A helical binder for this cupin domain-containing protein from the Patescibacteria group faces a mixed surface. Nonpolar side chains lie along strands, flanked by loops that carry charges, prolines and a tyrosine. The chemical problem is to cover the nonpolar parts without stranding polar groups away from water or a partner.

Target sequence: MDILNITKEKGEKFKILAGTDRSQIGVMTIGPGEDSGPKEVHDGDQVIYVIEGEADVEFEGEHAALHEGEALIIPAGADHSIKNNGIETLFFLTFYAPPAY

Starting binder, 92 residues: DEEIERIQRLARRIAEVFARALPERARESGAAERFERIFDSLETPEEMLRYVEIHGLGLESQAELQLRRHPDDPAIQERLAMAREVLAEIDR

Structures and outcomes alike are computed, so each comparison rests on a predicted interface and not on an experiment. All mutations are in the binder, and target residues are identified as such.

## Step 1: positions 36 and 51

The first mutations are E to M at position 36, which has no steady contact, and Y to H at position 51. In helix 3, Y51 rests against target P38 and E40 and hydrogen-bonds to the latter.

The pair is predicted to stabilize the complex and is kept. H51 retains only the proline, and M36 makes no lasting contact. Binder I38 now meets target E40, and H55 hydrogen-bonds to target Y101. The smaller ring may let its neighbours settle, though neither mutation is tested alone.

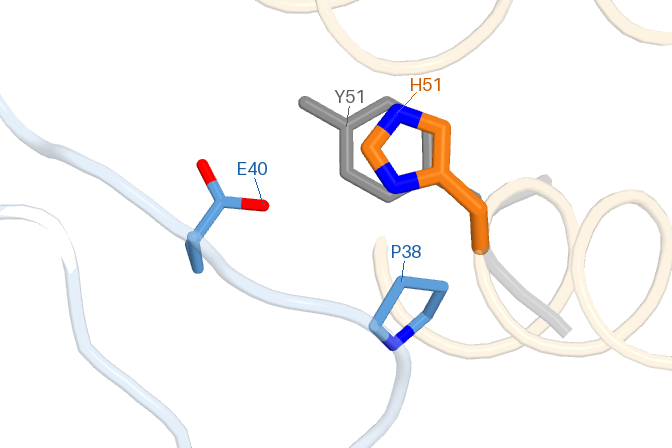
Y to H at position 51 near target P38 and E40, with old side chain gray, new orange and target blue. In every panel, a dashed line is a polar contact in that particular model; some don't hold up in repeat predictions, and the text doesn't count them.

## Step 2: positions 25, 37 and 59

This step combines R to F at position 25, R to L at position 37 and L to R at position 59. The arginines only graze the target, while L59 lies against target Y101.

The variant scores below the best design so far and is dropped. F25 and L37 find no partner. R59 still touches the tyrosine and bonds to its backbone, but binder H55 loses its hydrogen bond there. Charge may be unwelcome beside this ring.

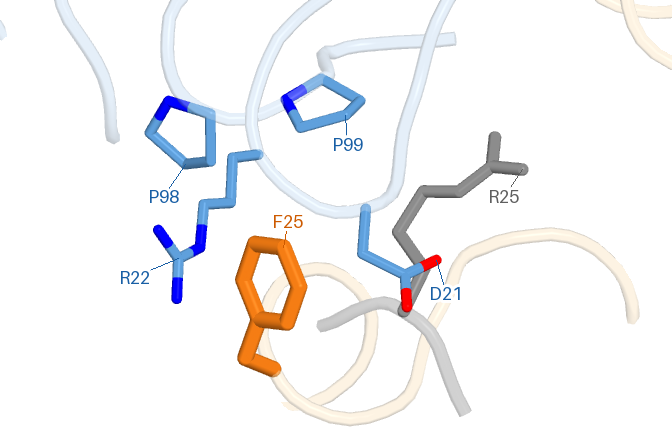
R to F at position 25 near target D21, R22, P98 and P99, with the old binder overlaid on the new pose.

## Step 3: positions 25, 53 and 54

The mutations are R to V at position 25, E to M at position 53 and I to A at position 54. R25 is peripheral, E53 forms a salt bridge with target K13, and I54 contacts target K13 and F14.

The predicted effect is strongly negative, and the set is discarded. V25 makes no contact, and M53 and A54 only brush the target. Losing both a charge pair and nonpolar cover for the phenylalanine probably explains the fall.

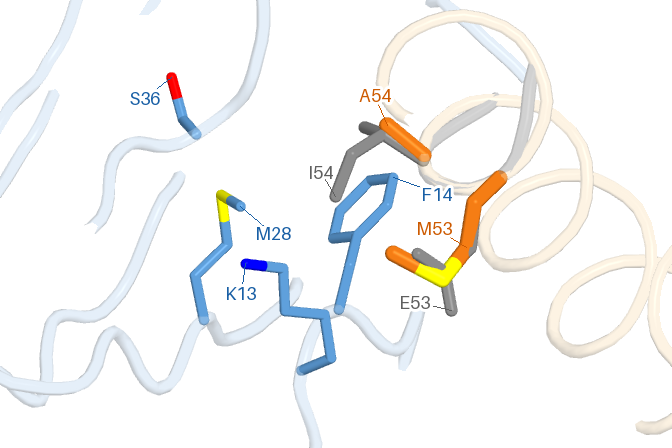
I to A at position 54 and E to M at position 53, near target K13, F14, M28 and S36.

## Step 4: positions 62 and 65

Next come Q to E at position 62 and L to H at position 65. Q62 hydrogen-bonds to target Q24 and touches target Y101, while L65 covers target I16, L17 and A18.

The prediction is essentially unchanged, and neither is adopted. E62 lies against target I16 and Y101. H65 keeps target A18 and bonds to the backbone of target L17, perhaps offsetting the lost packing.

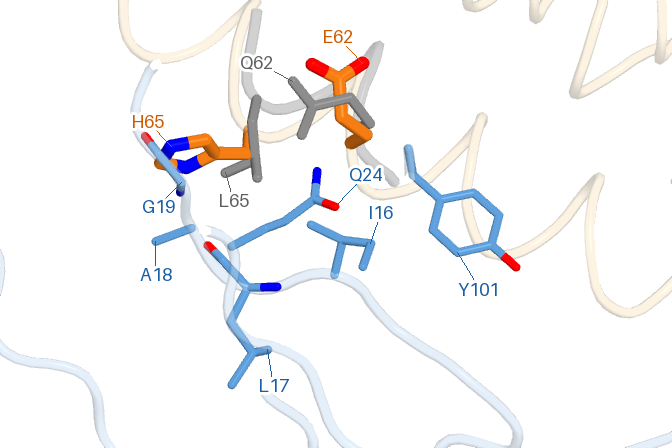
L to H at position 65 and Q to E at position 62, near target I16 to G19, Q24 and Y101.

## Step 5: positions 25 and 65

R to E at position 25 alters a marginal contact, and L to V at position 65 shortens the side chain over target I16 to A18.

The variant scores level with the best design so far, which stays. E25 makes no contact, and V65 reaches the same strand residues as leucine, suggesting some freedom of size here.

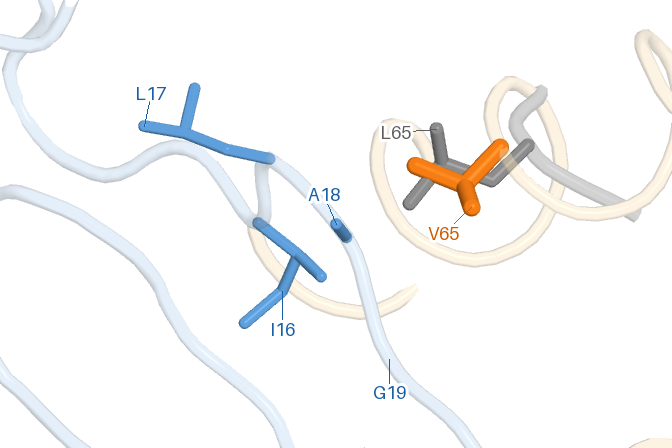
L to V at position 65 beside target I16 to G19.

## Step 6: positions 54, 57 and 62

The mutations are I to Q at position 54, L to E at position 57 and Q to S at position 62. I54 and L57 both contact target K13 and F14, and Q62 meets target Q24 and Y101.

This design is predicted to bind much worse and is set aside. Q54 and E57 still touch target F14, and S62 hydrogen-bonds to target Q24 and the Y101 backbone. Contact alone is apparently insufficient: polar groups beside a phenyl ring likely give up water for little return.

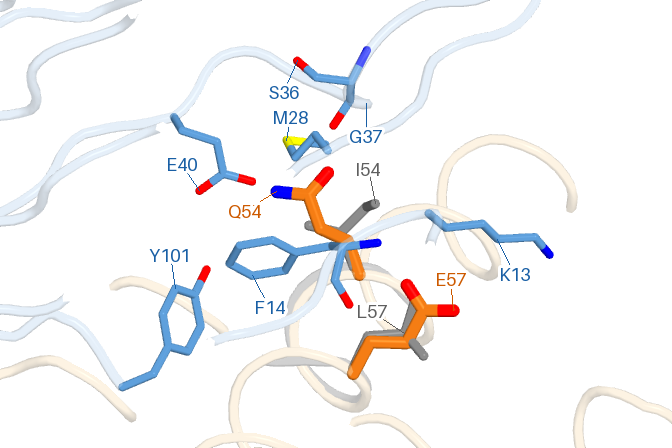
I to Q at position 54 and L to E at position 57, with target residues including K13, F14 and M28.

## Step 7: positions 1 and 23

D to S at position 1 and P to R at position 23 change residues with no steady target contact.

The pair comes out ahead in the prediction and is carried forward. Neither new residue engages the target, and binder Q62 even loses its bond to target Q24. The contacts do not explain the gain.

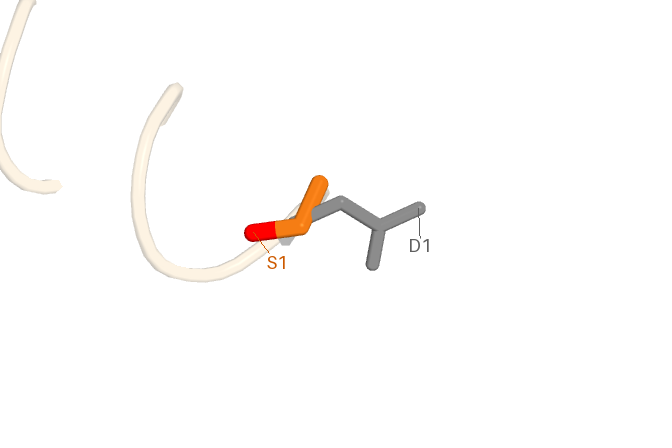
D to S at position 1, with no target residue close enough to draw.

## Step 8: positions 18 and 58

Here the mutations are F to I at position 18 and G to A at position 58. F18, in helix 1, rests on target Y101, and G58 lightly touches target F14, I16 and Y101.

They are predicted to destabilize the complex greatly and are dropped. A58 presses on target F14 and Y101, but I18 loses the tyrosine, as do binder L59 and Q62. The added methyl may crowd the ring, or the missing phenylalanine may leave it unsupported.

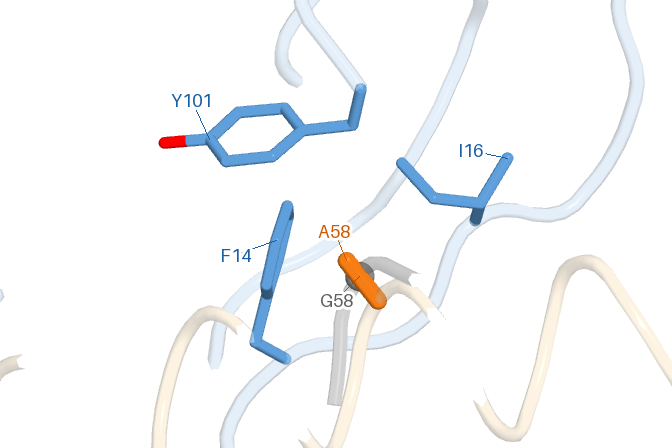
G to A at position 58 among target F14, I16 and Y101.

## Step 9: positions 50, 62 and 65

This step makes R to A at position 50, Q to R at position 62 and L to M at position 65. R50 pairs with target D35, Q62 touches target Y101, and L65 spans target I16 to A18.

The variant scores far below the best design so far and is discarded. R62 bonds to the target Y101 backbone, but M65 keeps only target A18. A50 cannot form a salt bridge, and binder E53 loses its own with target K13. Weakened charge pairing is one plausible cause.

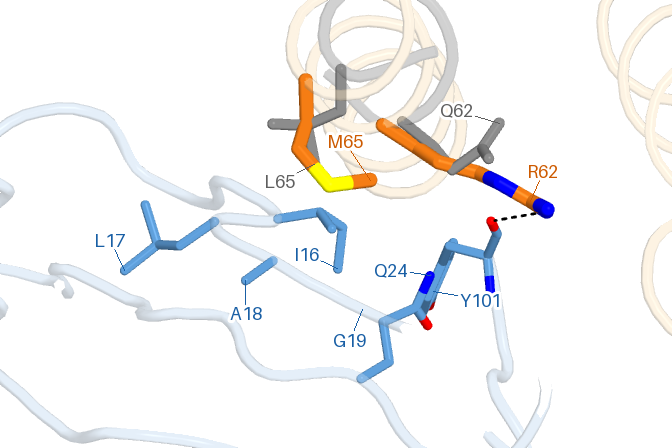
L to M at position 65 and Q to R at position 62, near target I16 to G19, Q24 and Y101.

## Step 10: positions 18 and 50

F to M at position 18 replaces the ring against target Y101, and R to S at position 50 replaces the partner of target D35.

The predicted effect is negative, so neither is kept. M18 has no lasting contact, and S50 only skims the target. Either the lost aromatic packing or the lost salt bridge could be responsible.

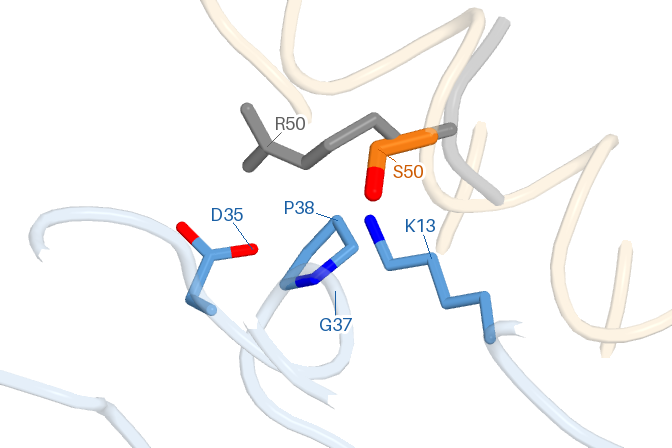
R to S at position 50 near target K13, D35, G37 and P38.

## Step 11: positions 42 and 57

The mutations are L to F at position 42, in a loop against target P38, and L to I at position 57, against target K13 and F14.

The pair comes out far behind in the prediction and is dropped. F42 reaches target P38 and K39, while I57 keeps only target F14. Binder H51 leaves the proline and E53 leaves target K13, suggesting that extra bulk or altered branching displaces helix 3.

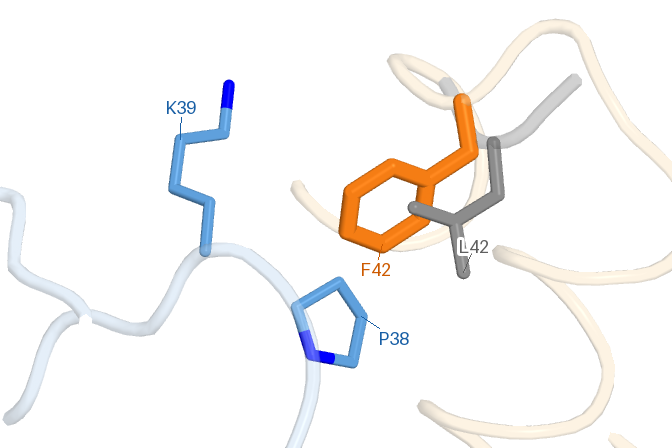
L to F at position 42 beside target P38 and K39.

## Step 12: positions 61 and 65

S to T at position 61 accompanies L to V at position 65. S61 touches target K15 and I16 and hydrogen-bonds to the I16 backbone, while L65 covers target I16 to A18.

The design is predicted to bind worse and is not adopted. Both new residues preserve the old contacts, which leaves the cause unclear. Since V65 appeared harmless in step 5, suspicion falls on threonine, whose branching suits helices less well.

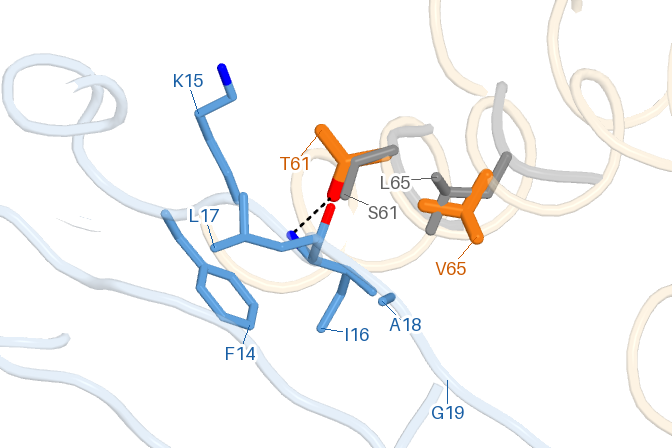
L to V at position 65 and S to T at position 61, along target F14 to G19.

## Step 13: positions 22, 34 and 60

The mutations are L to F at position 22, R to N at position 34 and E to V at position 60. Only R34 has steady contacts, with target V41 and H42 and through a salt bridge to target D43.

The variant scores above the best design so far and replaces it. F22 lies against target A100 and Y101, N34 touches target V41 and hydrogen-bonds to target D43, and V60 stays clear. Binder G30 also bonds to target D43 through its backbone, and R37 pairs with target D79, although E53 loses target K13. Added aromatic cover and rearranged polar contacts may both contribute.

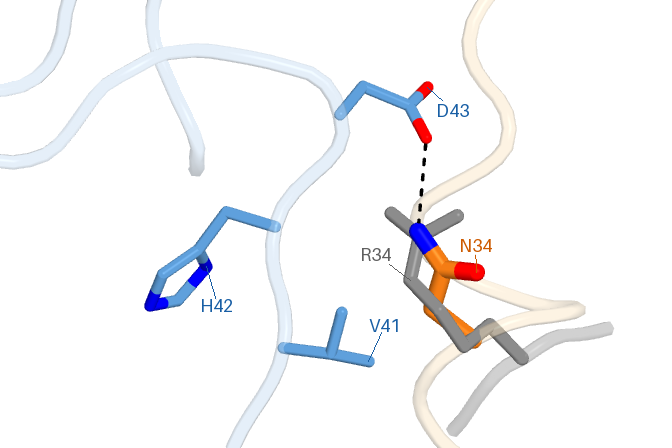
R to N at position 34 beside target V41, H42 and D43.

## Step 14: positions 16 and 18

E to D at position 16 changes a residue without steady contacts, and F to K at position 18 changes one resting on target Y101.

The predicted effect is sharply negative, and both are dropped. Neither new residue engages the target, and binder F22 and R25 lose the tyrosine too. F18 seems to organize the contacts around it.

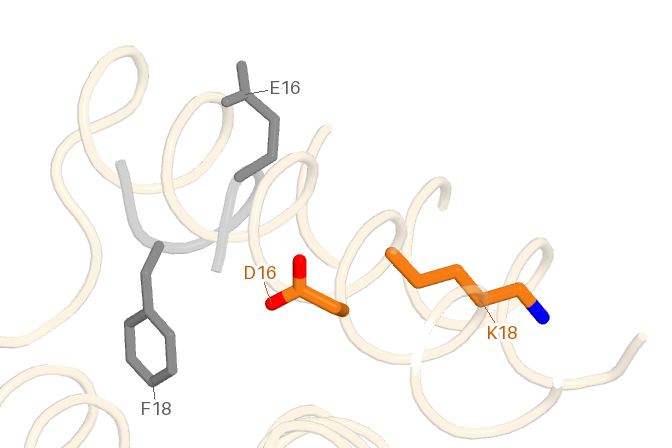
F to K at position 18 and E to D at position 16, with the old binder overlaid on the new pose and no target residue in range.

## Step 15: positions 8 and 40

Q to R at position 8 and D to N at position 40 alter residues with no lasting target contact.

The prediction barely moves, and the best design so far stands. Both new residues also stay off the target, which probably explains the indifference.

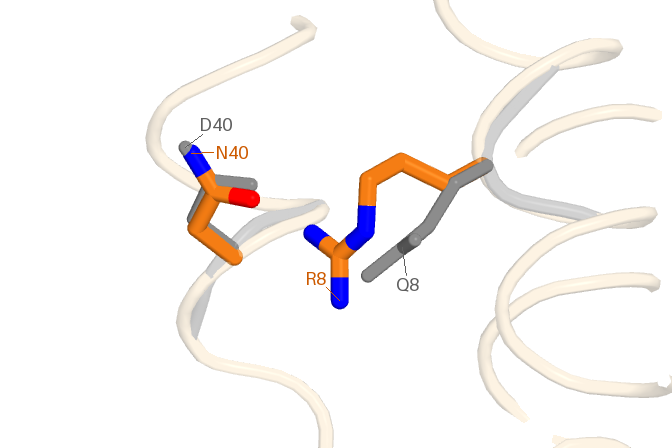
Q to R at position 8 and D to N at position 40, with no target residue in range.

## Step 16: positions 18 and 75

F to K at position 18, against target Y101, is paired with A to G at position 75, which has no steady contact.

The pair is predicted to destabilize the complex severely and is discarded. Neither new residue contacts the target, the binder shifts, and its F22 and R25 again lose the tyrosine. Two similar falls with different partners point to the lysine.

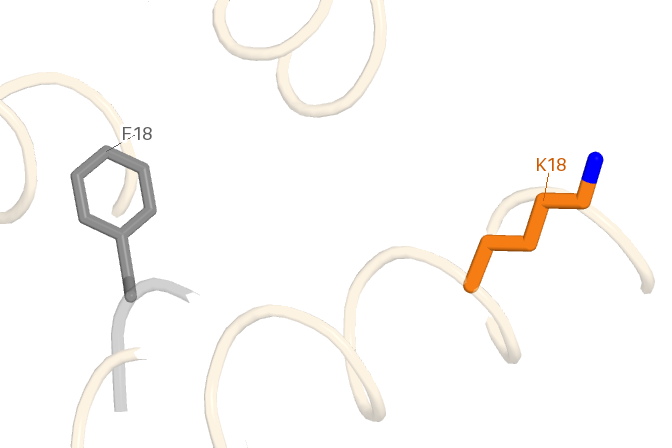
F to K at position 18, with the old binder overlaid on the new pose and no target residue in range.

## The resulting design

The best design overall comes from step 13 and includes the mutations of steps 1 and 7. It is predicted to bind far better than the start, with a confidently modelled interface.

Final sequence: SEEIERIQRLARRIAEVFARAFRERARESGAAENFMRIFDSLETPEEMLRHVEIHGLGLVSQAELQLRRHPDDPAIQERLAMAREVLAEIDR

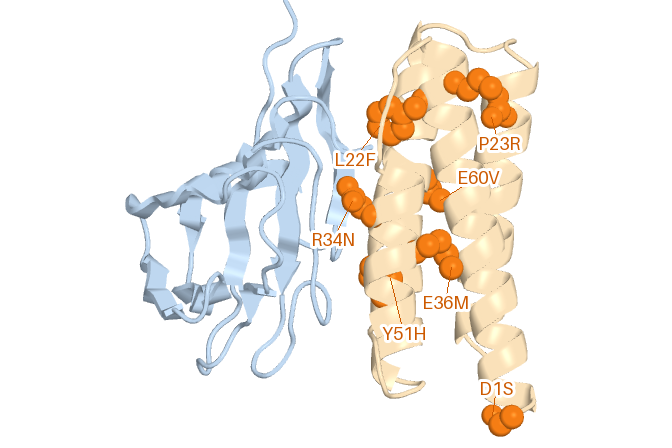
The final complex, with target pale blue, binder pale orange and side chains that differ from the start as orange spheres.

## What the target wants

The predictions favor enclosing target Y101 with aromatic F18 and F22, supported by H55, L59 and Q62. Along the strand, they favor nonpolar I54 and L57 over target F14, tiny G58, and S61 bonded to the target I16 backbone. Position 65 appears more permissive. Around the loops, they favor L42 and H51 at target P38, arginines at 50 and 37 for target D35 and D79, and a hydrogen-bond donor at 34 for target D43.

Because mutations come in groups, most single assignments remain inferences. The predictions chiefly warn against replacing F18, shrinking I54, placing polar groups over target F14, removing R50, and adding bulk at 42, 58 or 61.